A loop tyrosine is the landmark of this site on lysozyme: several side chains of the starting nanobody gather around it, while other aromatic residues and an acidic cluster fill out the surface.

Lysozyme target: MDVSSHQGAVAWPTLWSSGVRWAYAKATEGTYYTNPYHSQQYGGSYDVGMIRGAYHFGTPDTASGAAQADYFVARGGAWSADGRTLPGVLDIEWNPYGDACYGKSPSGMVSWISDFLDRYRELTGRSAVIYTATSWWKQCTGNYAGFASTTPLWIARYASTAGELPAGWSTYTMWQYTSTGPTVGDHDRFNGTVDRVRALATG

Starting nanobody: QLQLVESGGGLVQAGGSMRLSCAASRNITDYIMGWHRQAPGKQRELVAKIPYDVGFYADSVKGRFTISRDNTKNTVYLQMNSLKVEDTAVYYCAAGIPRERGMYWGQGTQVTVSS

This is the structural model for those sequences.
Amino acid sequence: MDVSSHQGAVAWPTLWSSGVRWAYAKATEGTYYTNPYHSQQYGGSYDVGMIRGAYHFGTPDTASGAAQADYFVARGGAWSADGRTLPGVLDIEWNPYGDACYGKSPSGMVSWISDFLDRYRELTGRSAVIYTATSWWKQCTGNYAGFASTTPLWIARYASTAGELPAGWSTYTMWQYTSTGPTVGDHDRFNGTVDRVRALATG
Amino acid sequence: QLQLVESGGGLVQAGGSMRLSCAASRNITDYIMGWHRQAPGKQRELVAKIPYDVGFYADSVKGRFTISRDNTKNTVYLQMNSLKVEDTAVYYCAAGIPRERGMYWGQGTQVTVSS
């Protein structure tokens, strides 16, 4: 599952009892926002036994990819080799305020994403995960295929299947299939068992 | 569902100042807030946005306009100084939120700068 300030403080013991075993919590957005509930969400999920990580909402029009990776890692997006911390995620999707592609050409967007991914790897030693939607990726990156060999995919599609993936990815690592349901937060499936989640965390 | 109501527009002489306000119908803490404007015969353009507490500005208004927000009053402000005739437009308050497509818009307030 994944959560942000929209959920506030999360009842992690209840979610653990319902079978939730991994989670992502929003850490940052741009270079200007840190989730005020991050400590409770990131720490609380870990305290009940979950494998957990952090995500960053990318805003390519406000700062470079490297600057946003620096901010993310400094503000709750760091990685630990403890077997229970997932690699950080770049959430890159529809601009919530303005042009869908943040005023970037497809090649400019690919360069921005590459800048984030390279810097995250420099800071943490891990490849970040990309969270995106196939339609946005096609529109705003020109369906760029070059990240798939090094970068796990978290695909968003609210449907009965994950559907067509962005170019280069033959499979997904995680799939966000709804933003509604019986529990708080967004609902996600991992492609595999909890052992596969642990393998992603370990590296 | 989020409703936005602008106020503070009117007539002002070039070189003057004006402050616009935008009252929101609910808590705006998680919203990216901002101002757009549309001059006659032109497309609506971004003036300023404030994703949290840091303002981002169009080049044409940098140094003259300041966006701010008071989340306790669910209100966003645009302080406009050193106004120019080319700042004449209808000014719209707008809001967006991460992971949602689309924006919420106010009805607009007219700002007219006379020479």

All structures and binding effects here are computed, with none measured in a laboratory. Numbering runs sequentially along each chain, not by an antibody scheme. Substituted residues belong to the binder, and the partners they touch belong to the target.

What happens when Ile97 to Leu and Arg101 to Asp alter CDR3, where the isoleucine grazes target Pro96 and the arginine rests on Trp94? Predicted binding is reduced. Leu97 only skims His6 and Pro96, and Asp101 has no steady partner, probably being too short to lie along the tryptophan ring.

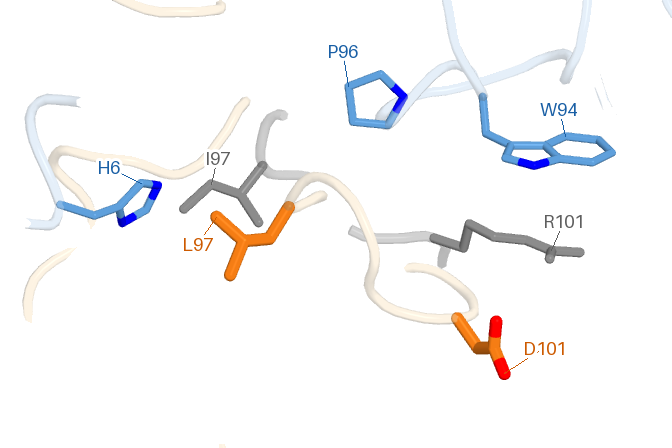
Ile97 to Leu and Arg101 to Asp (old side chains gray, new orange) near target His6, Trp94 and Pro96 (blue). In every panel, a dashed line is a polar contact in that particular model; some don't hold up in repeat predictions, and the text doesn't count them.

How do Ile32 to Leu in CDR1, against target Pro96 and Tyr97, and Pro51 to Ile in CDR2, against target Tyr32, fare? The pair is computed to be unfavorable. Both keep their partners, but binder Pro98 leaves Phe57 and Pro96, and binder Arg99 loses its Asp2 salt bridge, suggesting that the new shapes nudge CDR3.

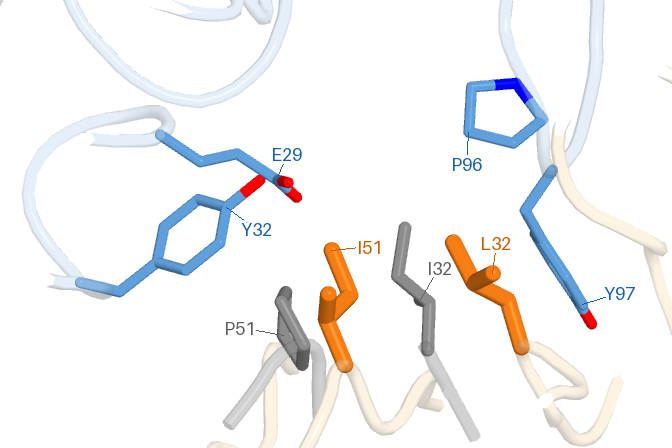
Ile32 to Leu and Pro51 to Ile near target Tyr32, Pro96 and Tyr97.

Binder Tyr52 touches Tyr33, while binder Arg99 contacts Tyr55 and Tyr131 and forms salt bridges with Asp2, Asp91, Glu93 and Asp186. What follows Tyr52 to Phe with Arg99 to Gly? This candidate is expected to be a far weaker binder and cannot be placed reliably. Lost charge pairing is a likely cause, though neither substitution is isolated.

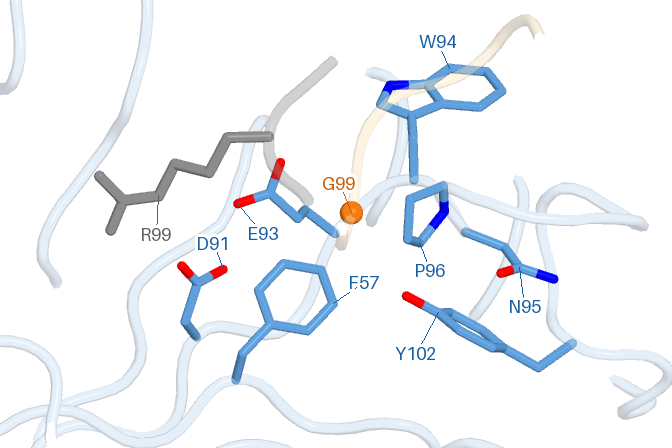
Arg99 to Gly, overlaid on the earlier pose, near target Asp91 and Glu93.

What of Val54 to Thr, against target Tyr32, with Gly102 to Ala, at the edge of Pro96? Predicted binding is improved, and this candidate replaces the start as the running best. Thr54 keeps the Tyr32 contact with a similar but more polar shape, while Ala102 finds no lasting partner. Binder Arg99 loses Asp2, Tyr55 and Glu93, so the contacts leave the gain unexplained.

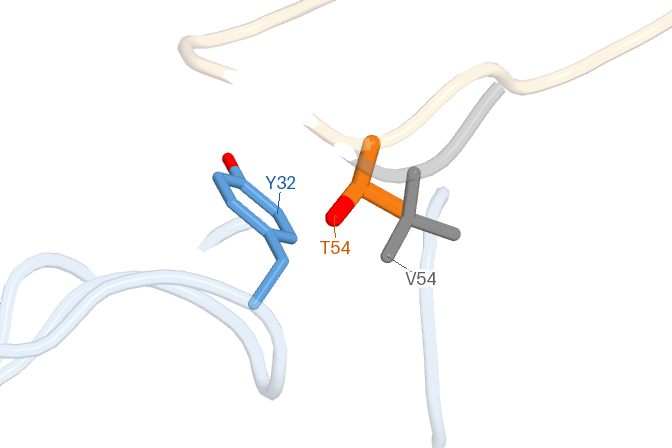
Val54 to Thr beside target Tyr32.

The backbone of binder Gly34 hydrogen-bonds to target Tyr97, and binder Tyr52 now meets Tyr32 and Tyr33. What do Gly34 to Leu and Tyr52 to Phe do? They are predicted to destabilize the complex greatly. No dependable arrangement emerges, perhaps because leucine fills the space Tyr97 needs to reach the backbone.

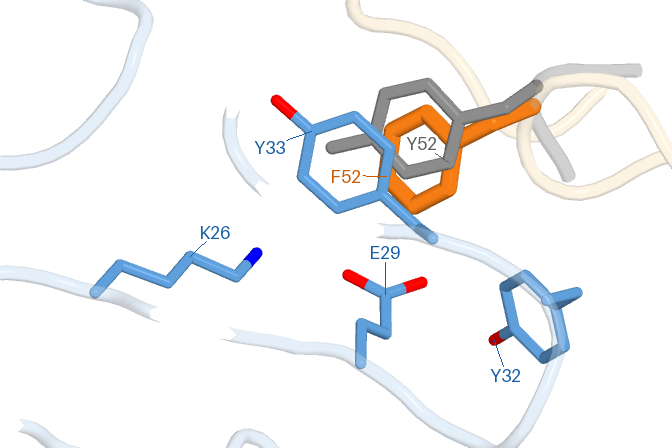
Tyr52 to Phe, overlaid on the earlier pose, near target Tyr32 and Tyr33.

How does the complex respond to Asp30 to Tyr, at a position brushing target Ser5 and His6, plus Ile97 to Leu, near Pro96? Predicted binding is essentially unchanged, and neither is kept. Tyr30 settles against His6 and Leu97 still grazes Pro96, suggesting that these peripheral contacts count for little.

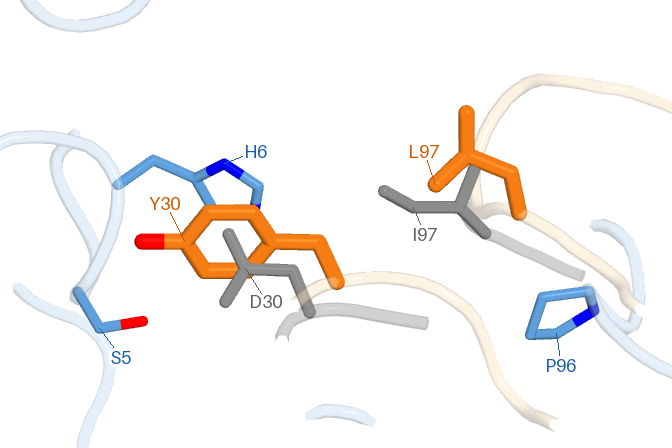
Asp30 to Tyr and Ile97 to Leu near target Ser5, His6 and Pro96.

What if Ile32 to Leu, against target Pro96 and Tyr97, accompanies Gly34 to Leu, at the backbone bond to Tyr97? The combination is computed to be highly unfavorable, with no trustworthy placement. Both candidates carrying Leu34 behave this way, which again suggests crowding.

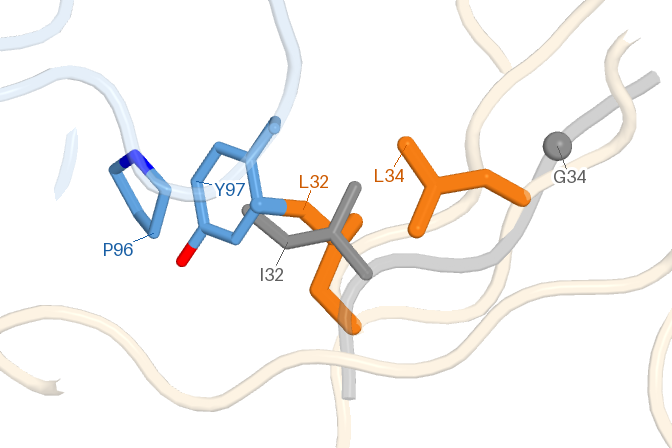
Ile32 to Leu and Gly34 to Leu near target Pro96 and Tyr97.

Binder Ile32 lies against Pro96 and Tyr97, and binder Phe56 against Tyr32 and Thr62. What comes of Ile32 to Gly with Phe56 to Leu? The candidate is expected to be a stronger binder and becomes the running best. Gly32 only skims its partners, and Leu56 retains Tyr32. Target Tyr97 loses its bond to binder Gly34, meets binder Pro51 and now bonds to binder His36 through its backbone, while binder Tyr52 gains a hydrogen bond to Lys26. Smaller side chains may let the surfaces settle differently.

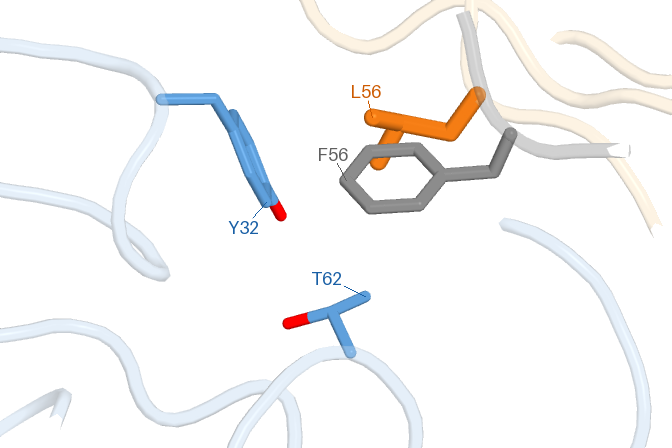
Phe56 to Leu near target Tyr32 and Thr62.

Binder Lys49 forms a salt bridge with Asp61 and touches Tyr97; binder Tyr52 bonds to Lys26 and touches Tyr33. How do Lys49 to Val and Tyr52 to Arg fare? Predicted binding is sharply reduced, and the binder's position is uncertain. Valine cannot pair with Asp61, and arginine may be repelled by Lys26.

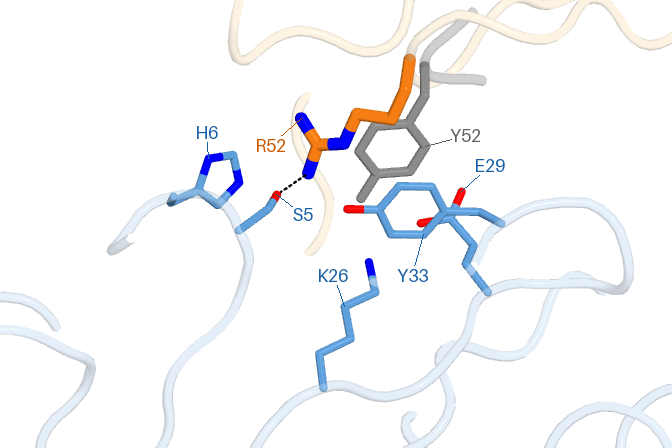
Tyr52 to Arg near target Lys26, Glu29 and Tyr33.

Binder Asp30 now touches and hydrogen-bonds to His6, while binder Ala102 has no steady partner. What do Asp30 to Asn and Ala102 to Gly bring? They are predicted to stabilize the complex, and both join the running best. Asn30 touches His6 without the hydrogen bond, and Gly102 stays unengaged. Binder Tyr52 gains Tyr32 and a hydrogen bond to Glu29, which may outweigh the contacts CDR3 loses with target Glu93, Trp94 and Pro96.

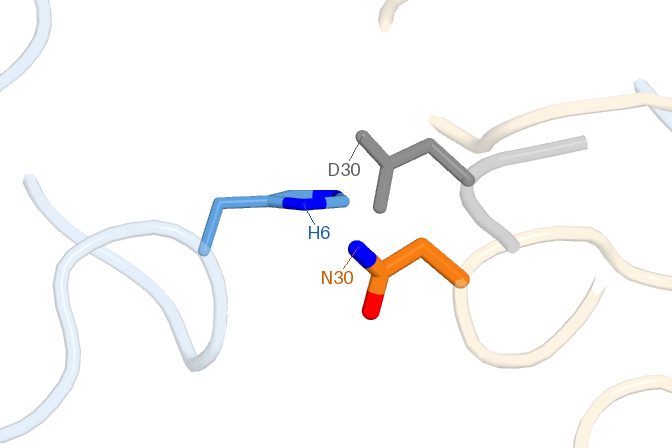
Asp30 to Asn beside target His6.

What about Gly96 to Arg and Ile97 to Val, where both old residues brush target Pro96, the glycine also Tyr97 and the isoleucine His6? The pair is computed to be strongly unfavorable, giving no reliable pose. Arginine may be too bulky here, or CDR3 may need glycine's flexibility.

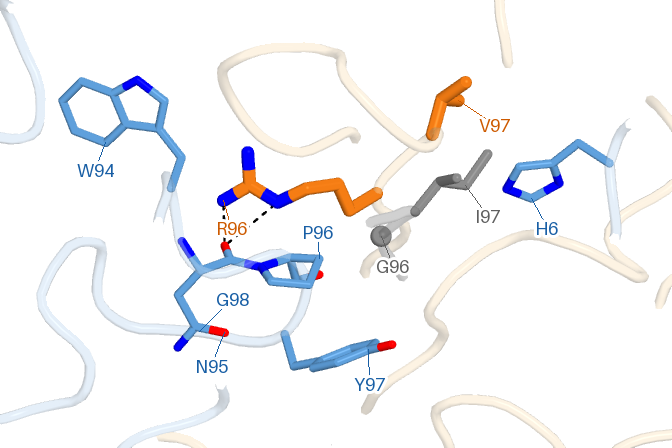
Gly96 to Arg and Ile97 to Val near target His6, Pro96 and Tyr97.

Binder Pro51 touches Tyr32 and Tyr97, and binder Tyr52 bonds to Lys26 and Glu29 alongside Tyr32 and Tyr33. What follows Pro51 to Leu with Tyr52 to His? A much weaker binder is expected. Both keep their aromatic neighbors, but His52 makes neither hydrogen bond, plausibly for lack of reach, and binder His36 loses its bond to Tyr97.

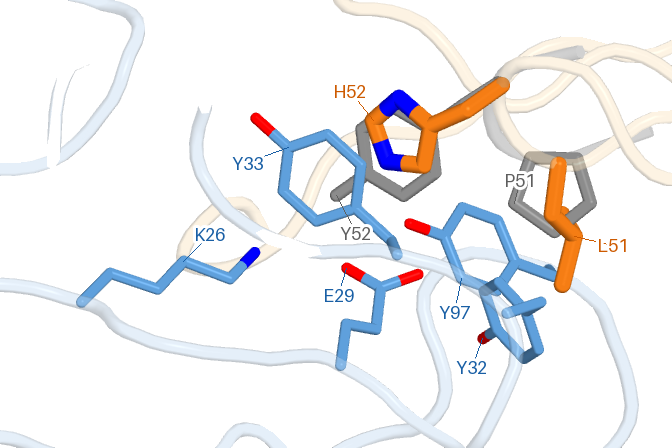
Pro51 to Leu and Tyr52 to His near target Lys26, Glu29, Tyr32 and Tyr97.

And Pro51 to Val, against target Tyr32 and Tyr97, with Arg101 to Val, against Trp94? Predicted binding is greatly reduced. Val101 still meets Trp94, but the binder shifts, bringing Val51 to Glu29 and Tyr33 and parting binder Lys49 from Asp61. Proline's rigid ring may help hold CDR2 in register.

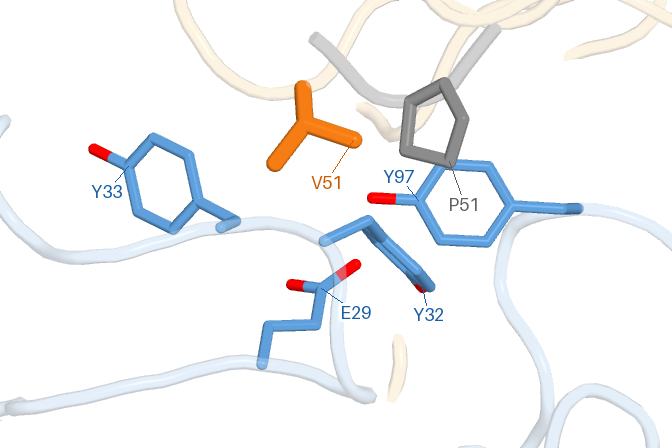
Pro51 to Val near target Glu29, Tyr32, Tyr33 and Tyr97.

What results from Gly96 to Leu, bordering target Pro96 and Tyr97, with Arg99 to Trp, whose arginine again pairs with the whole acidic cluster? They are predicted to destabilize the complex severely, leaving its geometry unresolved. Tryptophan offers the acids no positive charge, and leucine may crowd the loop.

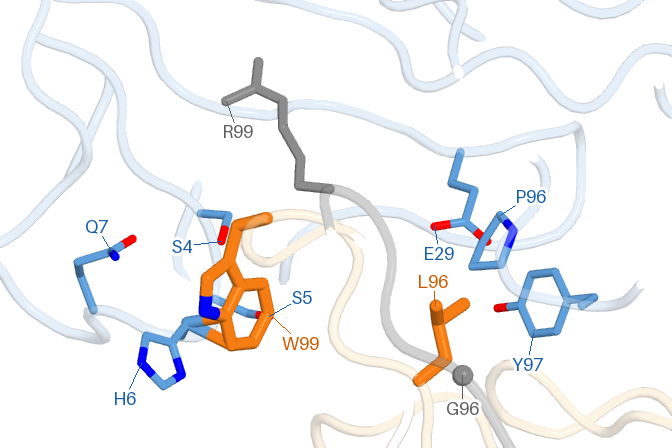
Gly96 to Leu and Arg99 to Trp near target His6, Pro96 and Tyr97.

Binder Gly32 hardly reaches Tyr97, while binder Met103 lies along Pro96, Tyr97 and Gly98. How do Gly32 to Ile and Met103 to Ile fare? The candidate is expected to be a far weaker binder, with no convincing placement. Earlier designs accommodate Ile32, so suspicion falls on exchanging flexible methionine for a branched side chain, although the two effects are not separated.

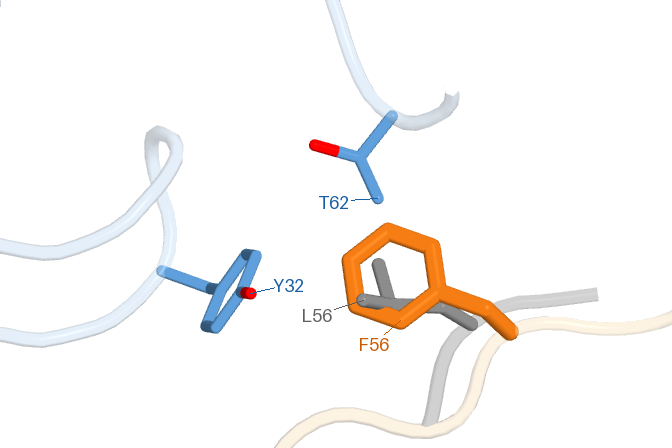
Leu56 to Phe near target Tyr32 and Thr62.



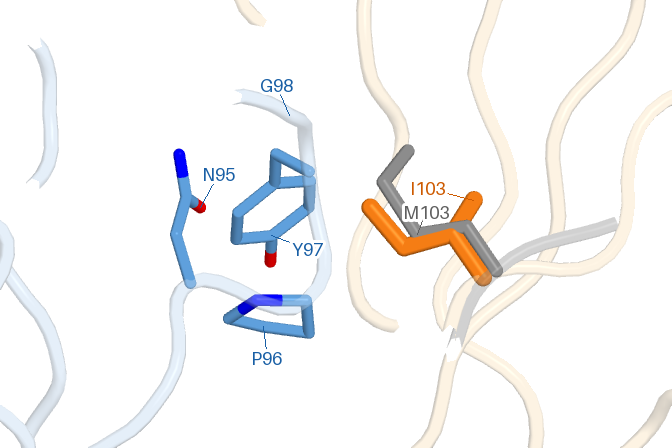
Met103 to Ile near target Pro96, Tyr97 and Gly98.

Against this same running best, and just ahead of that candidate in the series, what do Leu56 to Phe, on target Tyr32, and Arg101 to Asp, on Trp94, do? Predicted binding is reduced. Phe56 regains Thr62, but Asp101 only grazes Trp94, and binder His36 loses its bond to Tyr97. Aspartate again seems a poor match for the tryptophan, though the larger Phe56 may contribute.

What happens with Pro51 to Arg, against target Tyr32 and Tyr97, and Arg99 to Tyr, at the acidic cluster? The pair is computed to be very unfavorable, and no clear binding mode appears. Tyrosine cannot replace the salt bridges, and arginine probably fits poorly in proline's compact space.

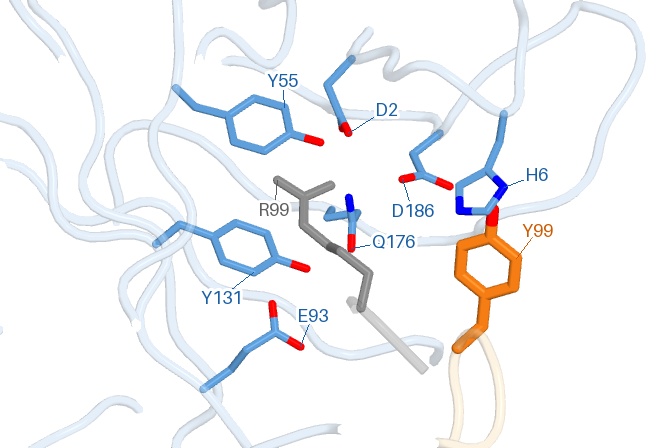
Arg99 to Tyr, overlaid on the earlier pose, near target Asp2, Glu93 and Asp186.

What is the effect of Tyr52 to Phe, at the hydrogen bonds to target Lys26 and Glu29, with Leu56 to Phe, against Tyr32? Predicted binding is reduced. Phe52 still touches Glu29, Tyr32 and Tyr33 but loses both bonds, suggesting that the hydroxyl matters. Phe56 adds Thr62, yet binder His36 and Lys49 lose their hold on Tyr97, so either substitution may contribute.

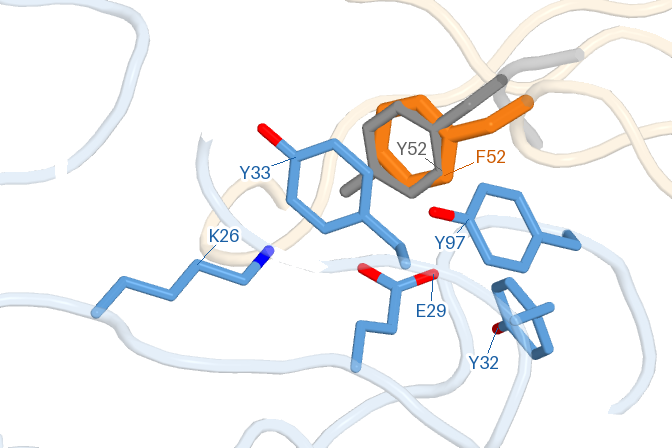
Tyr52 to Phe near target Lys26, Glu29, Tyr32 and Tyr33.

The best design overall carries Asp30 to Asn, Ile32 to Gly, Val54 to Thr and Phe56 to Leu. It is expected to be a far stronger binder than the start, and its interface is predicted with confidence.

Final sequence: QLQLVESGGGLVQAGGSMRLSCAASRNITNYGMGWHRQAPGKQRELVAKIPYDTGLYADSVKGRFTISRDNTKNTVYLQMNSLKVEDTAVYYCAAGIPRERGMYWGQGTQVTVSS

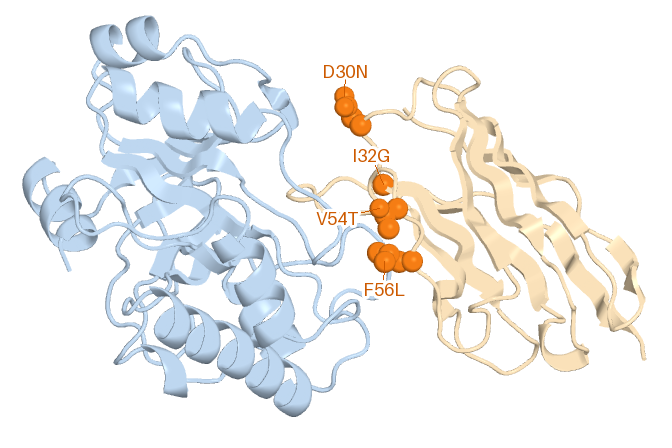
The final complex, with lysozyme pale blue, the binder pale orange and side chains that differ from the start as orange spheres.

For this target, the predictions favor a binder with a long, positive Arg99 for the acidic cluster, Lys49 opposite target Asp61, and Tyr52, whose ring meets target Tyr32 and Tyr33 while its hydroxyl can reach Lys26 and Glu29. Along the target loop from Trp94 to Gly98, they favor the binder's hydrogen-bonding His36, compact Pro51 and Pro98, and long, flexible Arg101 and Met103. They also prefer binder Asn30, Thr54 and the smaller pair Gly32 and Leu56. Substitutions come in pairs, so individual roles remain inferences, but the predictions argue against bulk at binder positions 34 and 96, aspartate at 101, and replacing Pro51, Tyr52 or Arg99.